# An antibody Fv against a RidA family protein

Our target is a RidA family protein from Bacteroidota, possibly just one domain of it. The site is largely helical, with adjoining loops, and mixes hydrophobic, polar and charged side chains.

Target: MQKQSFDPWVWGKSTNSAQAVEVTDVKGTLYCSGQVAIDENGVPSNEDMRSQLIQTIKNLEKLISESGYESKNIVRLNVYTTSVNDFFSTCMDVYVPFLKTNGIEQATTLLEVKGLFATLTVELEATVVK

Starting Fv: VH: DVQLQESGPSLVKPSQTLSLTCSVTGDPDDFFMFSWIRKFPGNRLEYMGYVMLTGTSGYNPSLKSRISITRDTSKNQYYLDLNSVTTEDTATYYCANNNYGYWGQGTLVTVSA VL: DIVLTQSPATLSVTPGNSVSLSCRASQSVHKKLHWYQQKSHESPRLLIKYTDELASGIPSRFRGRGRGTRFRLSINSVETEDFGMYFCQQISPDSSTFGGGTKLEIK

Co-folded model of the target and the binder:
Amino acid sequence: MQKQSFDPWVWGKSTNSAQAVEVTDVKGTLYCSGQVAIDENGVPSNEDMRSQLIQTIKNLEKLISESGYESKNIVRLNVYTTSVNDFFSTCMDVYVPFLKTNGIEQATTLLEVKGLFATLTVELEATVVK
Amino acid sequence: DVQLQESGPSLVKPSQTLSLTCSVTGDPDDFFMFSWIRKFPGNRLEYMGYVMLTGTSGYNPSLKSRISITRDTSKNQYYLDLNSVTTEDTATYYCANNNYGYWGQGTLVTVSA
Amino acid sequence: DIVLTQSPATLSVTPGNSVSLSCRASQSVHKKLHWYQQKSHESPRLLIKYTDELASGIPSRFRGRGRGTRFRLSINSVETEDFGMYFCQQISPDSSTFGGGTKLEIK
């Protein structure tokens, strides 16, 4: 499997994402359902967005690892949040290290949505390759 | 590394606009939001508002009618404009980054006739 | 606005002893609370972020705890450089507020 990131514009370096990611010679593709801050019994968190993101990342990493994939090979990561302002003001010291520590170079769409499951405020949807 | 520095007038007359600049050096990965905070005589701190890299701003409701916080990303500068100042606006003004780990040195602004 | 009430206003301590400073919020802020130290003529220095996360470069004798409306900053074995003002801040983009401060002074 080979990956190549494309960033044709200078402003793109501040987005914590690539404008496109090309993959070739793929041996497998994992399409993850959106991950949220729910526990092993299906109980949604009532904590703040930053705490929910920490739990969401743990759930996503567990799903990827148990599926025989690696987080470094996330090629697309969509972010859904009920508040873009809350996400950027409180979540970036969790979100950016998750990307940097795993060496993730991904395409991303970040959206503000009216609501998520139950009272949840953040959701991550990954596509992983091998 | 990251450095923040406030600049602008130290003396402003009542009814005028107070205009301050925060000049920033540092990695854009750490700088998603910039805030202005002021410290009154008597050690009371007040959060004034923010501007995001996206251009979105938000303000303390008590100031919303007379405050503007803006940015110029090409100069890596962030601006505070506070209209119609009174002696109650005498304070030390600080800028800070999104995780509040970096603050400027502060600039004292006195509002006096 | 969320009001943060810090107590005591002044706390006198002999170096080597431990202290605990209180911050109470008028409504739940979950864990979105920071602690700062400010010495005379200096900018605020972030000590603890998000209730209990030690900021970079801060000695481990500083510890935060709490949740919701009740928060504490503990300093184990106070050192002479620890004297000064301490502030709590709740971090909401449009409504962030600070407590009135606690002065930590030598007994």

Numbering runs sequentially along each chain, without an antibody numbering scheme. Every structure and binding outcome you will meet is computed, not measured. We compare each mutant with the incumbent, the best design so far.

## Mutant 1

We begin with heavy D29N and light K49H and E53D. The original residues form salt bridges with target K100, D93 and R50, respectively.

Once these substitutions are in, predicted affinity is far lower, so we keep the starting design. No reliable pose emerges, and we can only suspect that neutralizing or shortening these side chains breaks useful charge pairs.

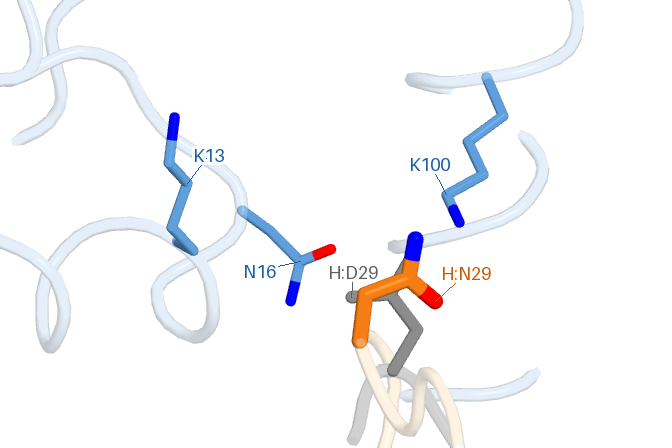
Heavy D29N near target K13, N16 and K100, with old side chains gray, new ones orange and target residues blue. Throughout, dashed lines are the polar contacts of just the one model drawn; the text follows the consensus of the predictions, so the two can differ.

## Mutant 2

Next come heavy M33N, M52L and L53F. M33 rests on target S89, M52 on target N85 and F88, and L53 has no steady partner.

With these changes, affinity is expected to increase, giving us a new incumbent. N33 hydrogen-bonds to the backbone of target F88, L52 keeps target N85, and F53 lies against the F88 side chain. Both the polar bond and the aromatic contact may help.

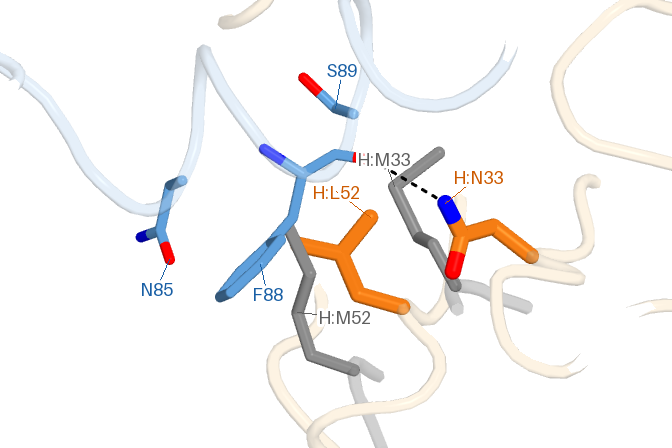
Heavy M52L and M33N beside target N85, F88 and S89.

## Mutant 3

Now take heavy P28S with light H30K, K31R and A55L. H30 leans on target D48, K31 grazes it, and the other two make no stable contact.

Carrying these, the modelled complex appears more stable, and we keep all four. K30 hydrogen-bonds to the backbone of target N46 and lies along E47 and D48. R31 brushes target E47, D48 and S51, while S28 and L55 stay uninvolved. A long, positive side chain plausibly suits this acidic loop.

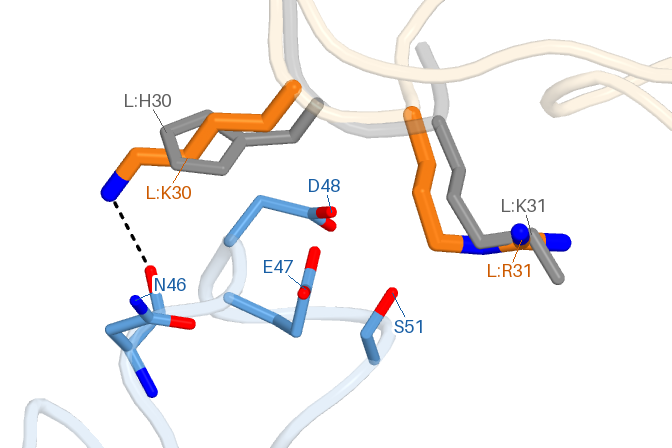
Light H30K and K31R beside target N46, E47, D48 and S51.

## Mutant 4

Here we have heavy N33S with light L54R and I91V. In the incumbent, N33 only skims target S89, and neither light residue engages the target.

Once these are in, predicted affinity is higher, and this becomes the incumbent. S33 nestles against target S89 and hydrogen-bonds to it, so a small hydroxyl seems a good fit. R54 and V91 make no steady contact, though they could contribute indirectly.

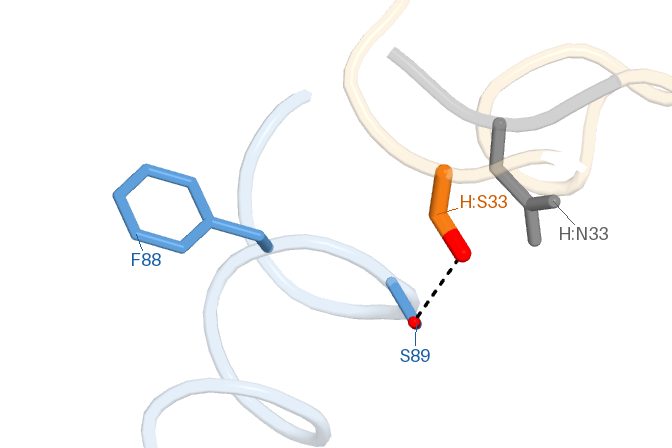
Heavy N33S beside target F88 and S89.

## Mutant 5

Consider heavy Y50W, L52T and F53N, plus light Y50F. Heavy Y50 hydrogen-bonds to target N85, L52 touches target N85 and F88, and F53 touches F88. Light Y50 covers target R50 and T90, bonding to the latter's backbone.

In this case, affinity is expected to decrease, and the incumbent stays. Both replacement rings keep their packing but lose the hydrogen bonds. T52 retains only target F88, which N53 leaves. Light K32 gains a salt bridge to target D86, apparently too little compensation.

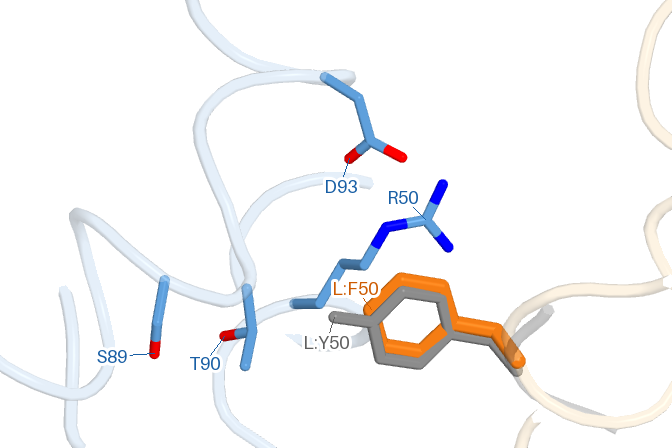
Light Y50F beside target R50, S89, T90 and D93.

## Mutant 6

Next are heavy S33L and Y50T with light R31T. S33 and Y50 hydrogen-bond to target S89 and N85, while R31 brushes the acidic loop.

Carrying these, the modelled complex appears less stable than the incumbent. L33 touches target S89 but has no hydroxyl to offer, and T50 loses contact. Light K30, though unchanged, also lets go of the loop. Any of these losses could matter.

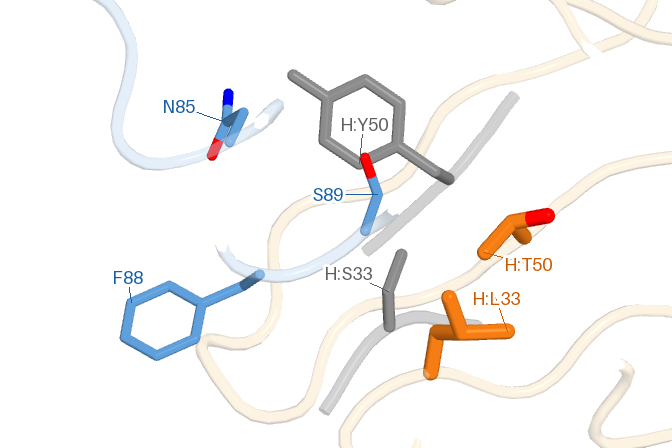
Heavy S33L and Y50T beside target N85, F88 and S89.

## Mutant 7

We turn to light K30S, R31K and P93A. K30 holds target N46, E47 and D48, R31 grazes that loop, and P93 grazes target N85 and D86.

Once these are in, predicted affinity is far lower. None of the new residues keeps a steady contact. The likeliest cost is at light position 30, where serine lacks lysine's reach and charge.

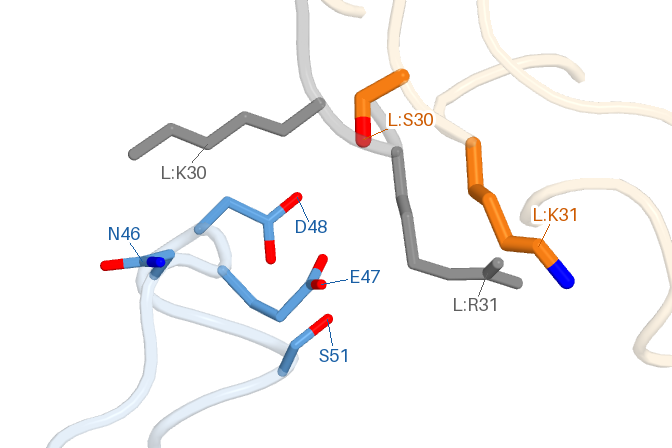
Light K30S and R31K beside target N46, E47, D48 and S51.

## Mutant 8

Now try heavy F53K and N99S with light P93T. F53 meets the side chain of target F88, N99 hydrogen-bonds to its backbone, and P93 skims target N85 and D86.

With these changes, affinity is expected to fall sharply. K53 merely brushes target S14, S99 brushes target S89 and D93, and T93 loses contact. Heavy D30 gains a bond to target N16, but surrendering two holds on F88 probably outweighs it.

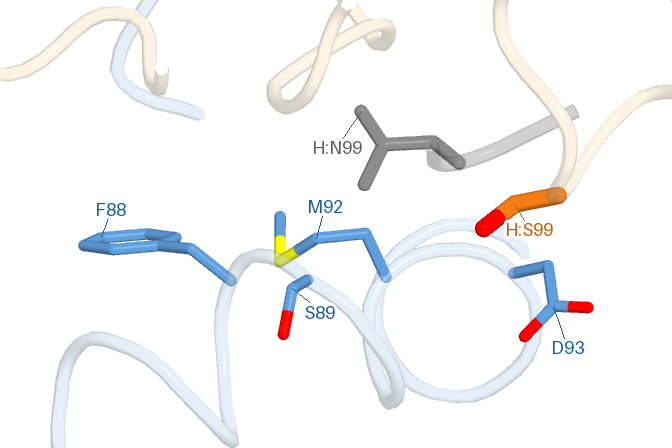
Heavy N99S beside target F88, S89, M92 and D93.

## Mutant 9

Take heavy D30M, F32Y and F53Y. D30 forms a salt bridge with target K100, F32 covers target F88, M92 and V96, and F53 adjoins F88.

Carrying these, the modelled complex appears about as stable as the incumbent, which we retain. M30 loses the bridge. Y32 gives up target V96 but hydrogen-bonds to target N16 and the S14 backbone, while Y53 keeps F88. Gains and losses may cancel, with both rings preserved.

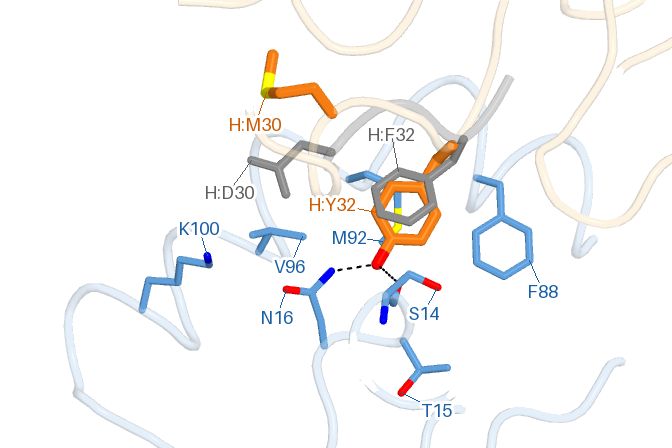
Heavy F32Y and D30M beside target S14, N16, F88, M92, V96 and K100.

## Mutant 10

Next come heavy S33Q, Y50G and F53W, at positions contacting target S89, N85 and F88, respectively.

Once these are in, predicted affinity is lower. W53 still meets target F88, but Q33 touches target S89 without bonding, and G50 has no side chain to reach target N85. The two missing hydrogen bonds are a likely cause.

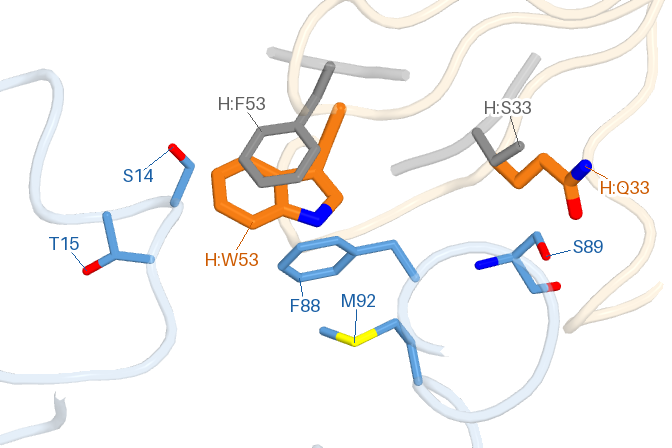
Heavy F53W and S33Q beside target F88, S89 and M92.

## Mutant 11

Here are heavy F31D and F32V with light K32E. F31 has no steady partner, F32 spans target F88, M92 and V96, and K32 rests against target D48.

In this case, affinity is expected to drop steeply. D31 remains unengaged, the smaller V32 misses target V96, and heavy D30 loses its salt bridge. E32 puts a negative charge beside target D48, so repulsion probably compounds the reduced packing.

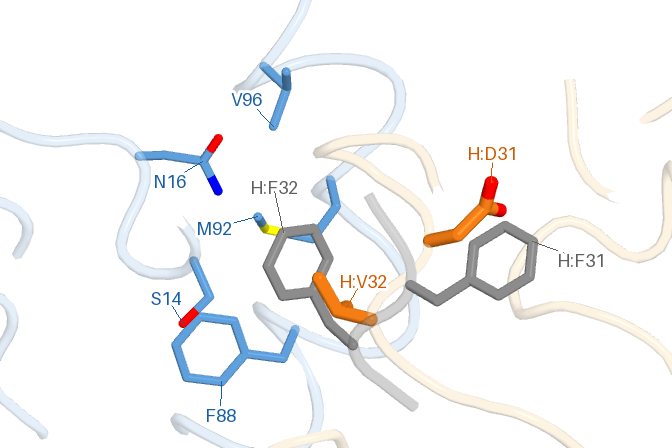
Heavy F32V and F31D beside target F88, M92 and V96.

## Mutant 12

Consider heavy F32L and L52R with light K30R and Y50R. Both heavy residues touch target F88, K30 holds the acidic loop, and Y50 covers target R50 and T90.

Carrying these, the modelled complex appears far less stable than the incumbent. Without a trustworthy pose, contacts cannot explain why. Arginine may be unwelcome beside hydrophobic target F88 or positive target R50.

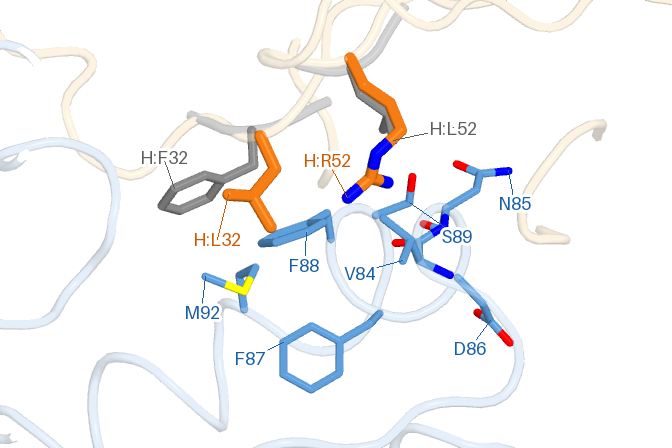
Heavy F32L and L52R, overlaid on the incumbent's pose, near target N85, F88 and M92.

## Mutant 13

Now we have heavy D30I with light R31Y and E53D. D30 and E53 form salt bridges with target K100 and R50, and R31 grazes the acidic loop.

Once these are in, predicted affinity is far lower. There are new contacts: I30 makes a backbone hydrogen bond with target S14, Y31 bonds to target D48 and S51, and light K32 pairs with D48. Yet both original bridges vanish and light K30 releases the loop. Aspartate at light position 53 seems too short to hold target R50.

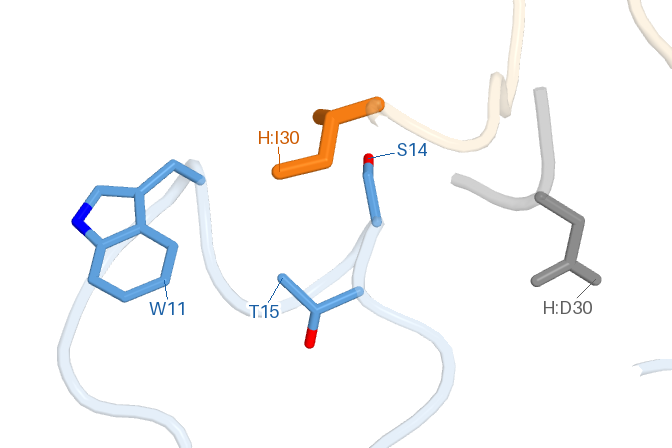
Heavy D30I near target W11, S14 and T15, with the incumbent overlaid on the new pose.

## Mutant 14

Take heavy S33T and Y50Q with light K30Q and R31Y. S33, Y50 and K30 hydrogen-bond to target S89, N85 and N46, while R31 touches only lightly.

With these changes, affinity is expected to decrease greatly. All three bonds disappear, even though threonine keeps a hydroxyl. Y31 again bonds to target D48 and S51, and light K32 again pairs with D48, but these seem poor replacements.

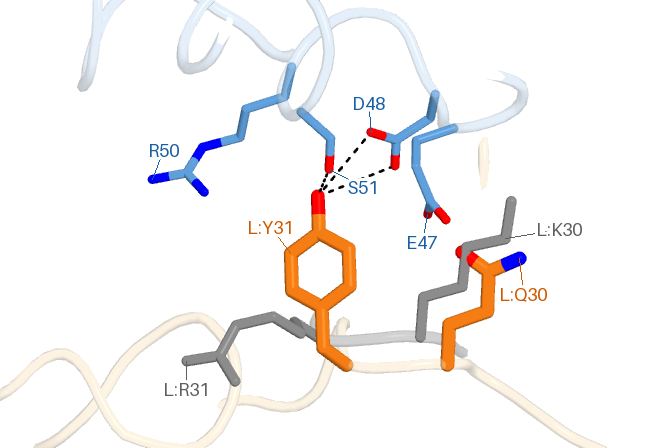
Light K30Q and R31Y near target E47, D48, R50 and S51, with the incumbent overlaid on the new pose.

## Mutant 15

Now consider heavy D30Y, F53V and N99F. D30 pairs with target K100, while F53 and N99 hold target F88 by side chain and backbone.

Carrying these, the modelled complex appears less stable than the incumbent. Y30 settles on target V96, F99 spreads over target S89, T90, M92 and D93, and V53 loses contact. Added bulk apparently cannot make up for the salt bridge and the holds on F88.

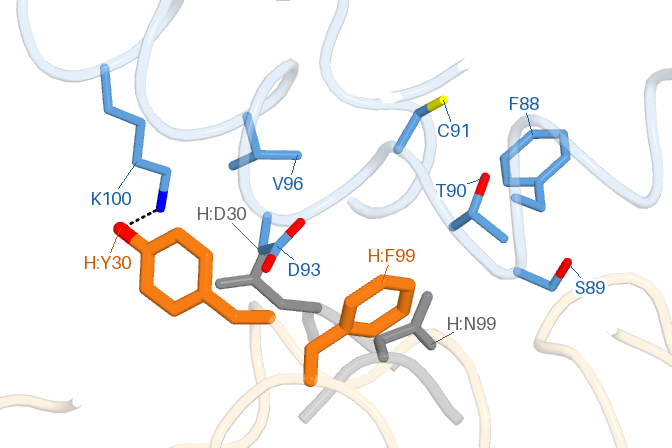
Heavy N99F and D30Y beside target F88, S89, T90, D93, V96 and K100.

## What this target wants

Our best design is mutant 4, predicted to bind far better than the start, with moderate confidence in its interface. It carries heavy P28S, M33S, M52L and L53F, and light H30K, K31R, L54R, A55L and I91V.

Final Fv: VH: DVQLQESGPSLVKPSQTLSLTCSVTGDSDDFFSFSWIRKFPGNRLEYMGYVLFTGTSGYNPSLKSRISITRDTSKNQYYLDLNSVTTEDTATYYCANNNYGYWGQGTLVTVSA VL: DIVLTQSPATLSVTPGNSVSLSCRASQSVKRKLHWYQQKSHESPRLLIKYTDERLSGIPSRFRGRGRGTRFRLSINSVETEDFGMYFCQQVSPDSSTFGGGTKLEIK

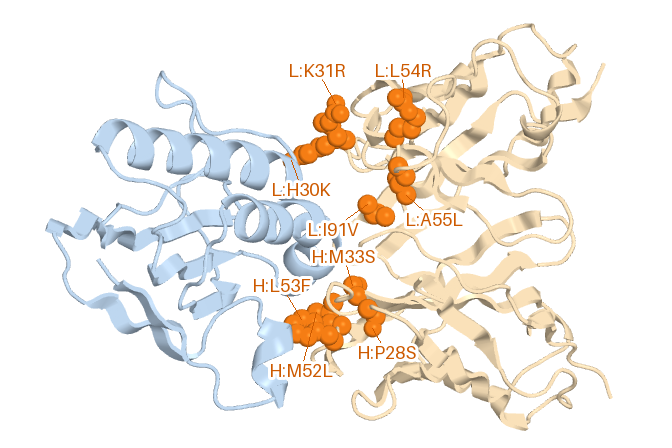
The final complex, with the target pale blue, the binder pale orange and side chains that differ from the start as orange spheres.

Because substitutions always come in groups, our lessons about single positions are inferences. On the heavy chain, the predictions favor aromatic rings at 32 and 53 and leucine at 52, gathered around target F88. They also favor hydrogen bonds from heavy S33, Y50 and N99 to target S89, N85 and the F88 backbone. Heavy D30 pairs with target K100, though its loss may be offset.

On the light chain, they favor K30 and K32 at the acidic loop and Y50 bonding to the backbone of target T90. Light E53, K49 and R67 supply salt bridges to target R50, D93 and E47.

They argue against placing an acid beside target D48, shortening light E53, stripping rings from around target F88, and trading well-placed hydrogen bonds for bulk.